# Exploring a minibinder for an NYN domain protein

The starting design is an 82-residue helical minibinder aimed at an NYN domain-containing protein from Pentapetalae.

Target sequence: MAHPATSSSGLSSESSEQIEKPKESRNMKGTLSLSPQVPDATQGPVAIFWDIENCPVPSNVHPEDVAGNIRMALRVHPVIKGLVTMFSAYGDFNAFPRRLREGCQRTGVKLIDVPNGRKDAADKAILVDMLVFALDNPQPSSIMLISGDVDFSPALHILGQRGYNAILVIPARVSVSSALCNAGSFVWDWPSVA

Starting design: MKTEEQRKENAEFLREILYAQFNFAIGDPKSYSLQKKMAKLYLKRNGASSIEELNEDKLFPLLTILHDSDDDLEEIIKEYEQ

Binder helix 1 lies across the target's Leu135, Pro154 and Ile158, pairing Glu16 with target Arg162. Helix 3 covers the target's Leu127, Val128 and Leu131, and the nearby Asp68 pairs with target Lys124. Throughout, residues numbered above 100 belong to the target, and all mutations are in the binder.

All structures and binding effects here are computed, not measured.

## Design 1

Glu9 grazes target Arg162, Ala20 rests against Pro154 and Ile158, and Gln21 touches Pro154. Weaker or stronger: the binder with glutamate 9 to glutamine, alanine 20 to arginine and glutamine 21 to glutamate?

Prediction: Weaker. No reliable placement emerges. Arginine may be too bulky for alanine's nonpolar site, but any of these mutations could be responsible. The starting design stays.

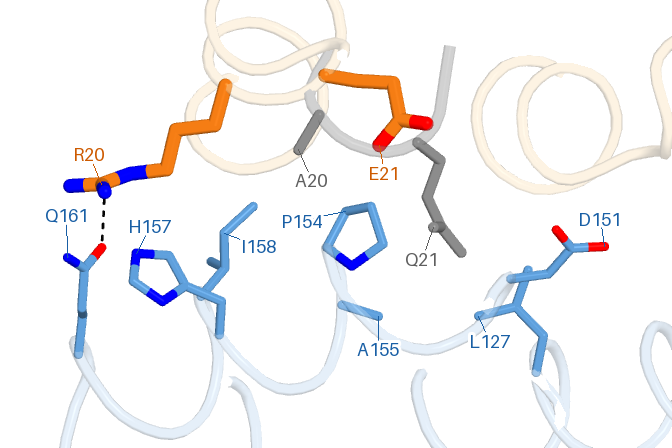
Alanine 20 to arginine and glutamine 21 to glutamate near target Pro154 and Ile158, with old side chains gray, new ones orange and target residues blue. Throughout, dashed lines are the polar contacts of just the one model drawn; some don't hold up in repeat predictions, and the text doesn't count them.

## Design 2

Glu16 touches target Ile158 and forms a salt bridge with Arg162, while Glu56 brushes Leu135. Could glutamate 16 to leucine and glutamate 56 to valine give the binder a tighter hold?

Prediction: No, a looser hold. The binder's position becomes uncertain, possibly because leucine cannot pair with Arg162. Neither mutation is kept.

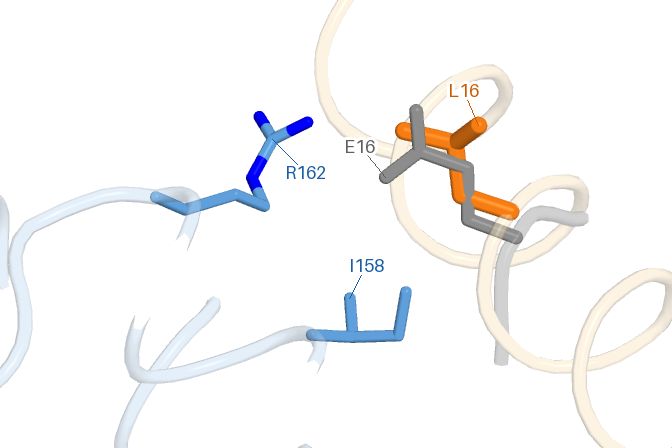
Glutamate 16 to leucine beside target Ile158 and Arg162.

## Design 3

Glu16 meets target Ile158 and Arg162, and Gln21 touches Pro154. Glutamate 16 to aspartate with glutamine 21 to tyrosine: keep or toss?

Prediction: Keep; binding improves greatly. Asp16 preserves the packing and salt bridge. Tyr21 lies against Pro154 and adds a hydrogen bond to the backbone of Asp151. That anchor may explain the gain, though the mutations are not tested separately. This becomes the best design so far.

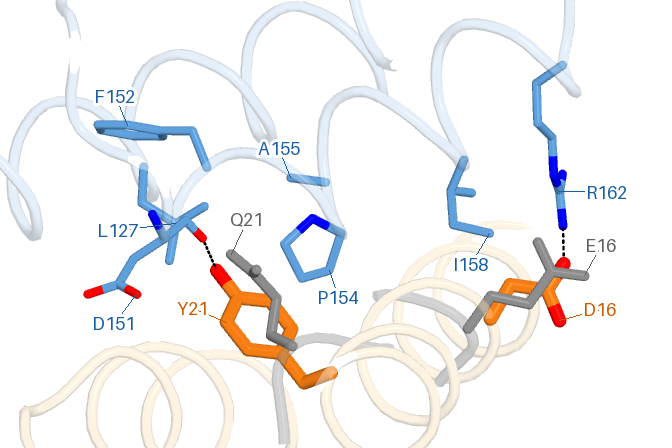
Glutamine 21 to tyrosine and glutamate 16 to aspartate with target Asp151, Pro154, Ile158 and Arg162.

## Design 4

Asn10 touches target Leu135, Asp16 pairs with Arg162, and Ile17 nestles among Leu131, Ala155 and Ile158. If the best design so far acquires asparagine 10 to isoleucine, aspartate 16 to tryptophan and isoleucine 17 to tyrosine, which way does binding move?

Prediction: Sharply downward, most likely. No dependable pose is found. The large rings may crowd the interface, and tryptophan cannot form the salt bridge. All are dropped.

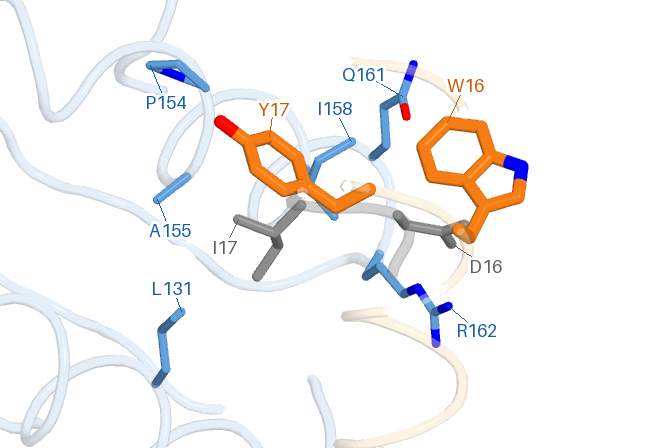
Isoleucine 17 to tyrosine and aspartate 16 to tryptophan, overlaid on the earlier pose near target Leu131, Ile158 and Arg162.

## Design 5

His67 contacts target Leu127, Asp151 and Phe152, hydrogen bonding to the Asp151 backbone. Asp68 pairs with Lys124. Do histidine 67 to arginine and aspartate 68 to serine improve binding, or are they a liability?

Prediction: A large liability. Arg67 gains a salt bridge with Asp151, but Ser68 hardly reaches Lys124, and binder Ala20 loses its packing. The new charge pair apparently cannot offset losing the ring and the old pair. Both are dropped.

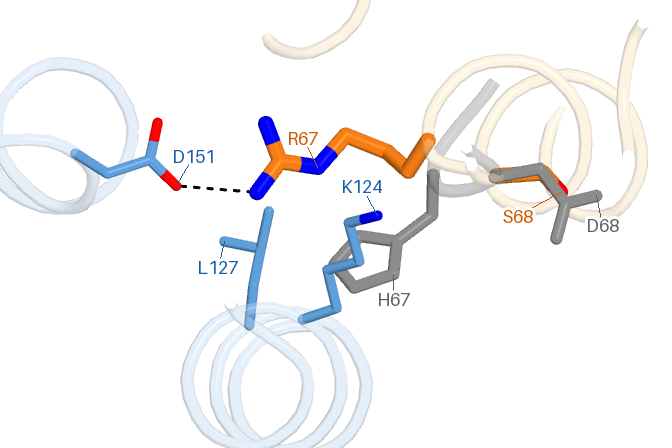
Histidine 67 to arginine and aspartate 68 to serine near target Lys124, Leu127 and Asp151, with the old binder overlaid on the new pose.

## Design 6

Phe13 fills a patch including target Leu135, Leu159 and Tyr164. His67 sits against Leu127 and Asp151, and Asp72 pairs with Arg118 close to the like-charged Asp120. Consider phenylalanine 13 to methionine, histidine 67 to phenylalanine and aspartate 72 to glutamate. Do they raise, lower or preserve binding?

Prediction: They raise it. Met13 fits against Leu159, Arg162 and Tyr164, and Phe67 against Asp123, Lys124, Leu127 and Asp151. Glu72 keeps the Arg118 bridge without the close approach to Asp120. Binder Lys2 and Gln6 also engage the target. Better packing and less repulsion may both contribute, and all three mutations enter the best design so far.

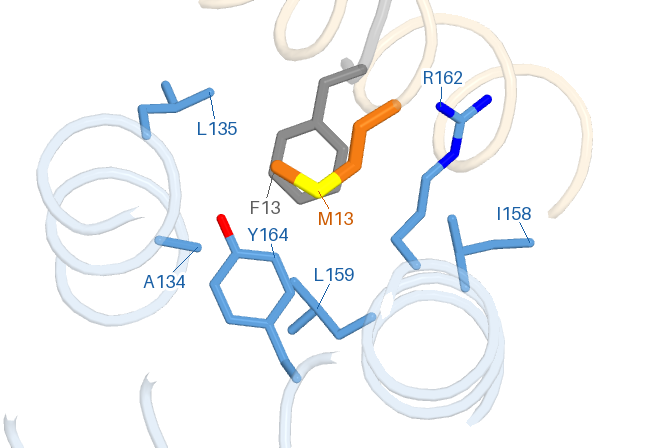
Phenylalanine 13 to methionine among target Leu135, Leu159, Arg162 and Tyr164.

## Design 7

Asn10 now hydrogen bonds to the backbone of target Leu135, while Asn23 has no lasting contact. Weaker or stronger: the binder with asparagine 10 to aspartate and asparagine 23 to glutamate?

Prediction: Much weaker. Asp10 still touches Leu135 but loses the hydrogen bond, probably because aspartate cannot donate one to a backbone carbonyl. Binder Lys2 also loses its bridge to Asp136. Glu23 stays off the interface, leaving its role unexplained. Neither is kept.

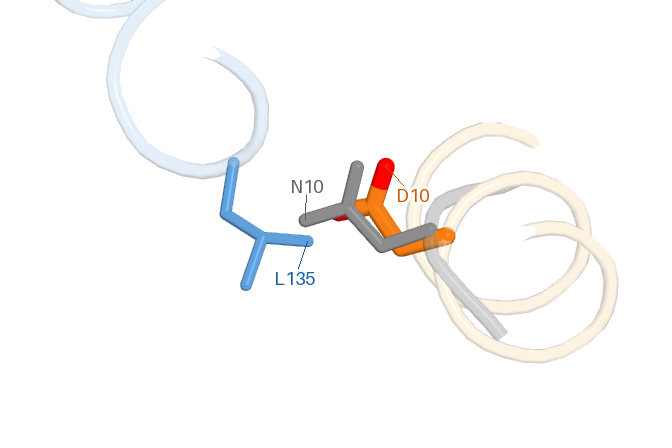
Asparagine 10 to aspartate beside target Leu135.

## Design 8

Asn10 bonds to target Leu135, and Thr64 rests on Val128. Could asparagine 10 to leucine and threonine 64 to aspartate tighten the hold?

Prediction: No, the hold is far looser. Leu10 packs without the hydrogen bond, and Asp64 leaves Val128 to pair with Lys124. Losing the backbone bond and placing charge beside a nonpolar patch could both hurt. Both are discarded.

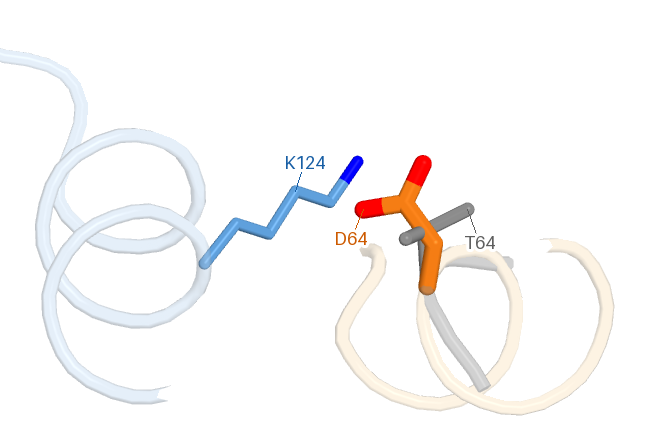
Threonine 64 to aspartate near target Lys124, with the old binder overlaid on the new pose.

## Design 9

Tyr21 bonds to the backbone of target Asp151, Tyr42 has no stable contact, and Asp68 pairs with Lys124. Tyrosine 21 to phenylalanine, tyrosine 42 to leucine and aspartate 68 to serine: keep or toss?

Prediction: Toss; binding worsens. Phe21 still packs but lacks the bonding hydroxyl, Ser68 trades the salt bridge for a hydrogen bond, and Leu42 remains uninvolved. Either polar loss could explain the decline.

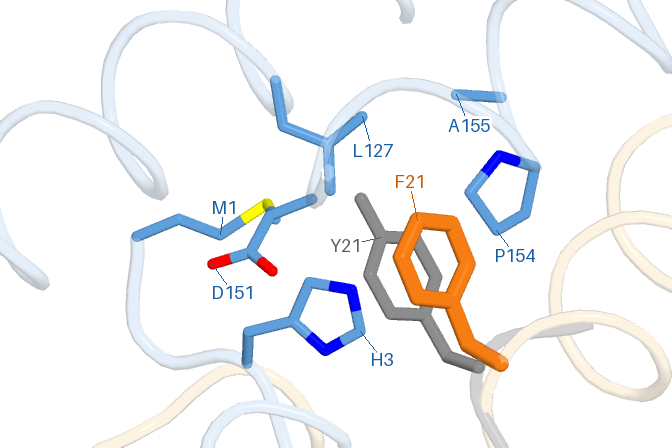
Tyrosine 21 to phenylalanine near target Leu127, Asp151 and Pro154, with the old binder overlaid on the new pose.

## Design 10

Glu12 pairs with target Arg162, and Tyr21 contacts Asp151, Pro154 and Ala155. With glutamate 12 to tryptophan and tyrosine 21 to phenylalanine, which way would binding move?

Prediction: Downward, most likely. Trp12 bonds to Arg162 through its backbone, and binder Glu9 takes up a salt bridge there. Phe21 again loses the Asp151 bond, a plausible shared cause with design 9. Neither is retained.

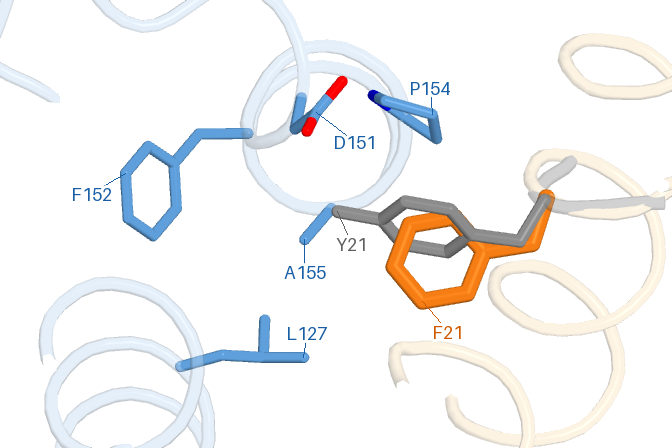
Tyrosine 21 to phenylalanine among target Leu127, Asp151, Pro154 and Ala155.

## Design 11

Leu14 lies against target Leu135, and Phe24 covers Val150, Asp151 and Pro154. Do leucine 14 to threonine and phenylalanine 24 to methionine improve binding, or are they a liability?

Prediction: A severe liability. Both new side chains only skim the target, suggesting that these sites need fuller hydrophobic coverage. Both are dropped.

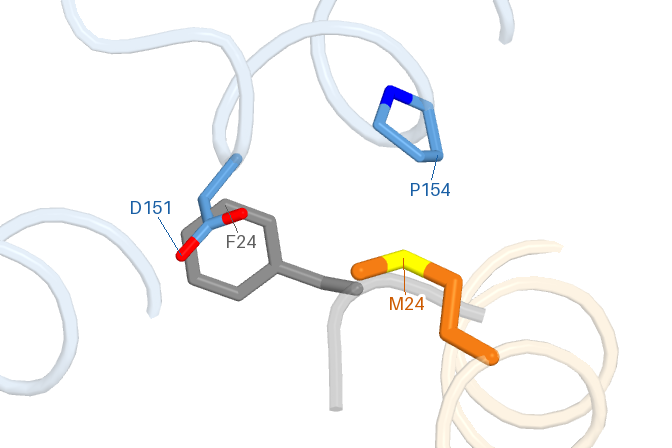
Phenylalanine 24 to methionine near target Asp151 and Pro154, with the old binder overlaid on the new pose.

## Design 12

Asn10 bonds to target Leu135, Lys58 has no lasting contact, and Thr64 touches Val128. Consider asparagine 10 to aspartate, lysine 58 to glutamate and threonine 64 to valine. Do they raise, lower or preserve binding?

Prediction: They lower it. Val64 maintains the packing and Glu58 stays clear, so suspicion falls on Asp10, which again lacks the backbone bond. None is kept.

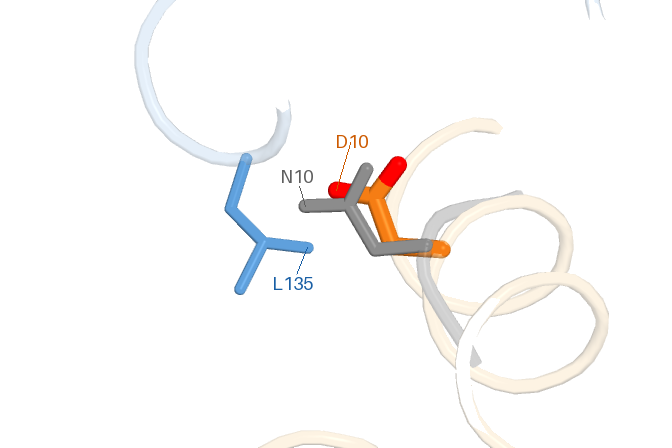
Asparagine 10 to aspartate next to target Leu135.

## Design 13

Glu5 and Gln35 have no steady partners, while Thr64 touches target Val128. Weaker or stronger: the binder with glutamate 5 to alanine, glutamine 35 to serine and threonine 64 to valine?

Prediction: Neither. Ala5 and Ser35 remain off the interface, and the similarly shaped Val64 still meets Val128, suggesting threonine's hydroxyl is dispensable. The best design so far is unchanged.

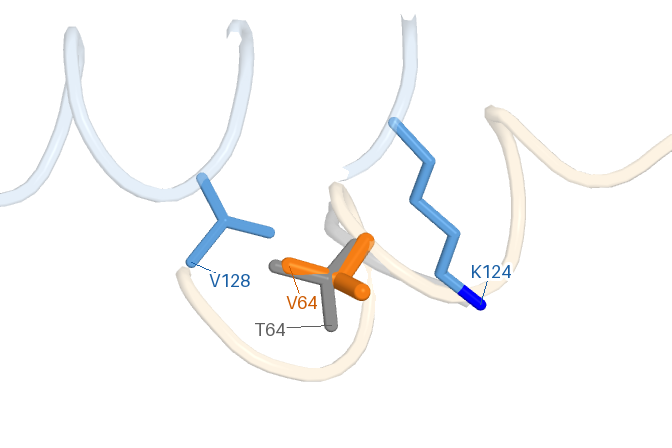
Threonine 64 to valine near target Lys124 and Val128.

## Design 14

Gln6 bonds to the backbone of target Leu135 and touches Pro138, and Thr64 meets Val128. Could glutamine 6 to methionine and threonine 64 to tyrosine give a tighter hold?

Prediction: No, the hold stays similar. Met6 keeps only the Pro138 contact, while Tyr64 spans Val128 and Lys124. The effects may be small or may cancel. Neither is carried forward.

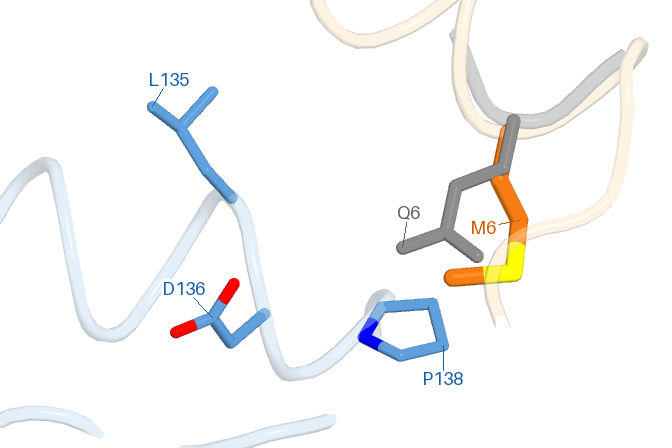
Glutamine 6 to methionine near target Leu135, Asp136 and Pro138.

## Design 15

Asn10 bonds to target Leu135, and Thr64 rests on Val128. Asparagine 10 to aspartate with threonine 64 to valine: keep or toss?

Prediction: Toss; binding worsens. Asp10 loses the hydrogen bond, and this time Val64 makes no steady contact. Since design 13 tolerates valine, aspartate is the likelier cause.

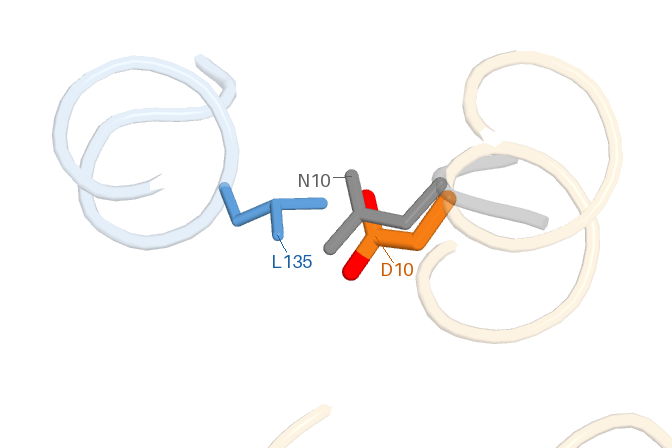
Asparagine 10 to aspartate alongside target Leu135.

## Design 16

Asn10 and Thr64 contact target Leu135 and Val128 respectively, while Tyr80 has no stable partner. If the binder acquires asparagine 10 to aspartate, threonine 64 to valine and tyrosine 80 to leucine, where does binding go?

Prediction: Downward, most likely. Val64 touches Val128 and Leu80 stays clear. As in every Asp10 design, the residue's backbone bond and the Lys2 bridge to target Asp136 vanish, perhaps because the added acid repels Asp136. None is kept.

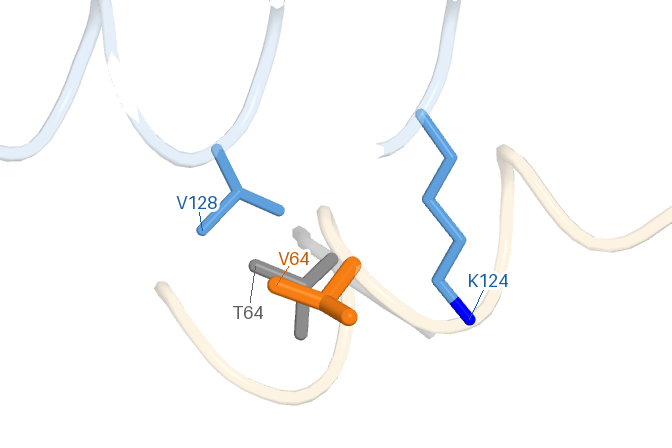
Threonine 64 to valine beside target Lys124 and Val128.

## Design 17

Tyr21 bonds to the backbone of target Asp151, and Phe24 covers Val150, Asp151 and Pro154. Do tyrosine 21 to phenylalanine and phenylalanine 24 to tyrosine improve binding, or are they a liability?

Prediction: A liability. Phe21 loses its hydrogen bond, while Tyr24 gains one to Asp151 but leaves Val150. The relocated hydroxyl apparently cannot replace the original, and both are dropped.

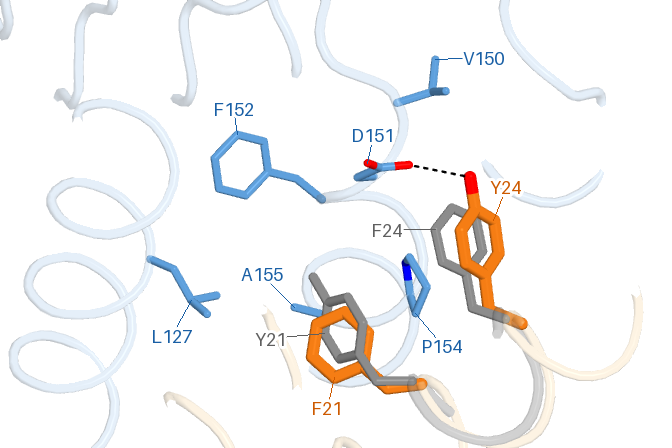
Tyrosine 21 to phenylalanine and phenylalanine 24 to tyrosine near target Val150, Asp151 and Pro154.

## What this target wants

Design 6 is the best overall, with far stronger predicted binding than the start and a confidently modelled interface. It carries Met13, Asp16, Tyr21, Phe67 and Glu72.

Final sequence: MKTEEQRKENAEMLRDILYAYFNFAIGDPKSYSLQKKMAKLYLKRNGASSIEELNEDKLFPLLTILFDSDDELEEIIKEYEQ

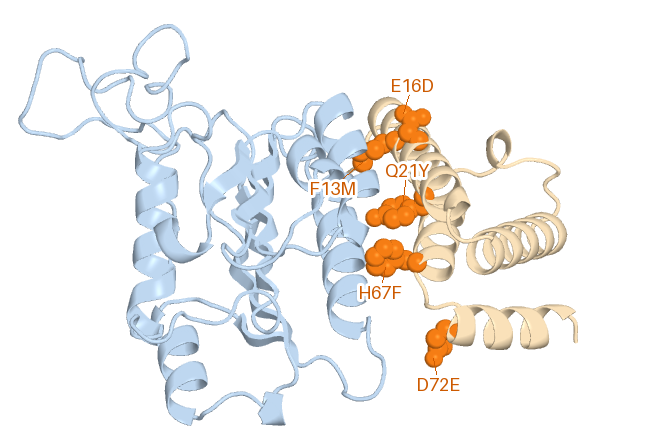
The final complex, with the target pale blue, the binder pale orange and side chains that differ from the start as orange spheres.

The predictions favor a hydrophobic center: binder Met13, Leu14, Ile17, a small Ala20 and an aromatic Phe24 on helix 1, with Phe60, Leu63 and Phe67 on helix 3. Position 64 appears to accept varied uncharged side chains against target Val128.

They also favor hydrogen bond donors that reach the target backbone, particularly Asn10 at Leu135 and Tyr21 at Asp151. Around the rim, acids at binder positions 12 and 16 meet target Arg162, Asp68 meets Lys124, and Glu72 meets Arg118.

Although mutations are always tested in groups, the predictions argue against removing those donors or acids, thinning the packing at positions 14 and 24, crowding positions 17 and 20, or placing negative charge at position 10 or 64.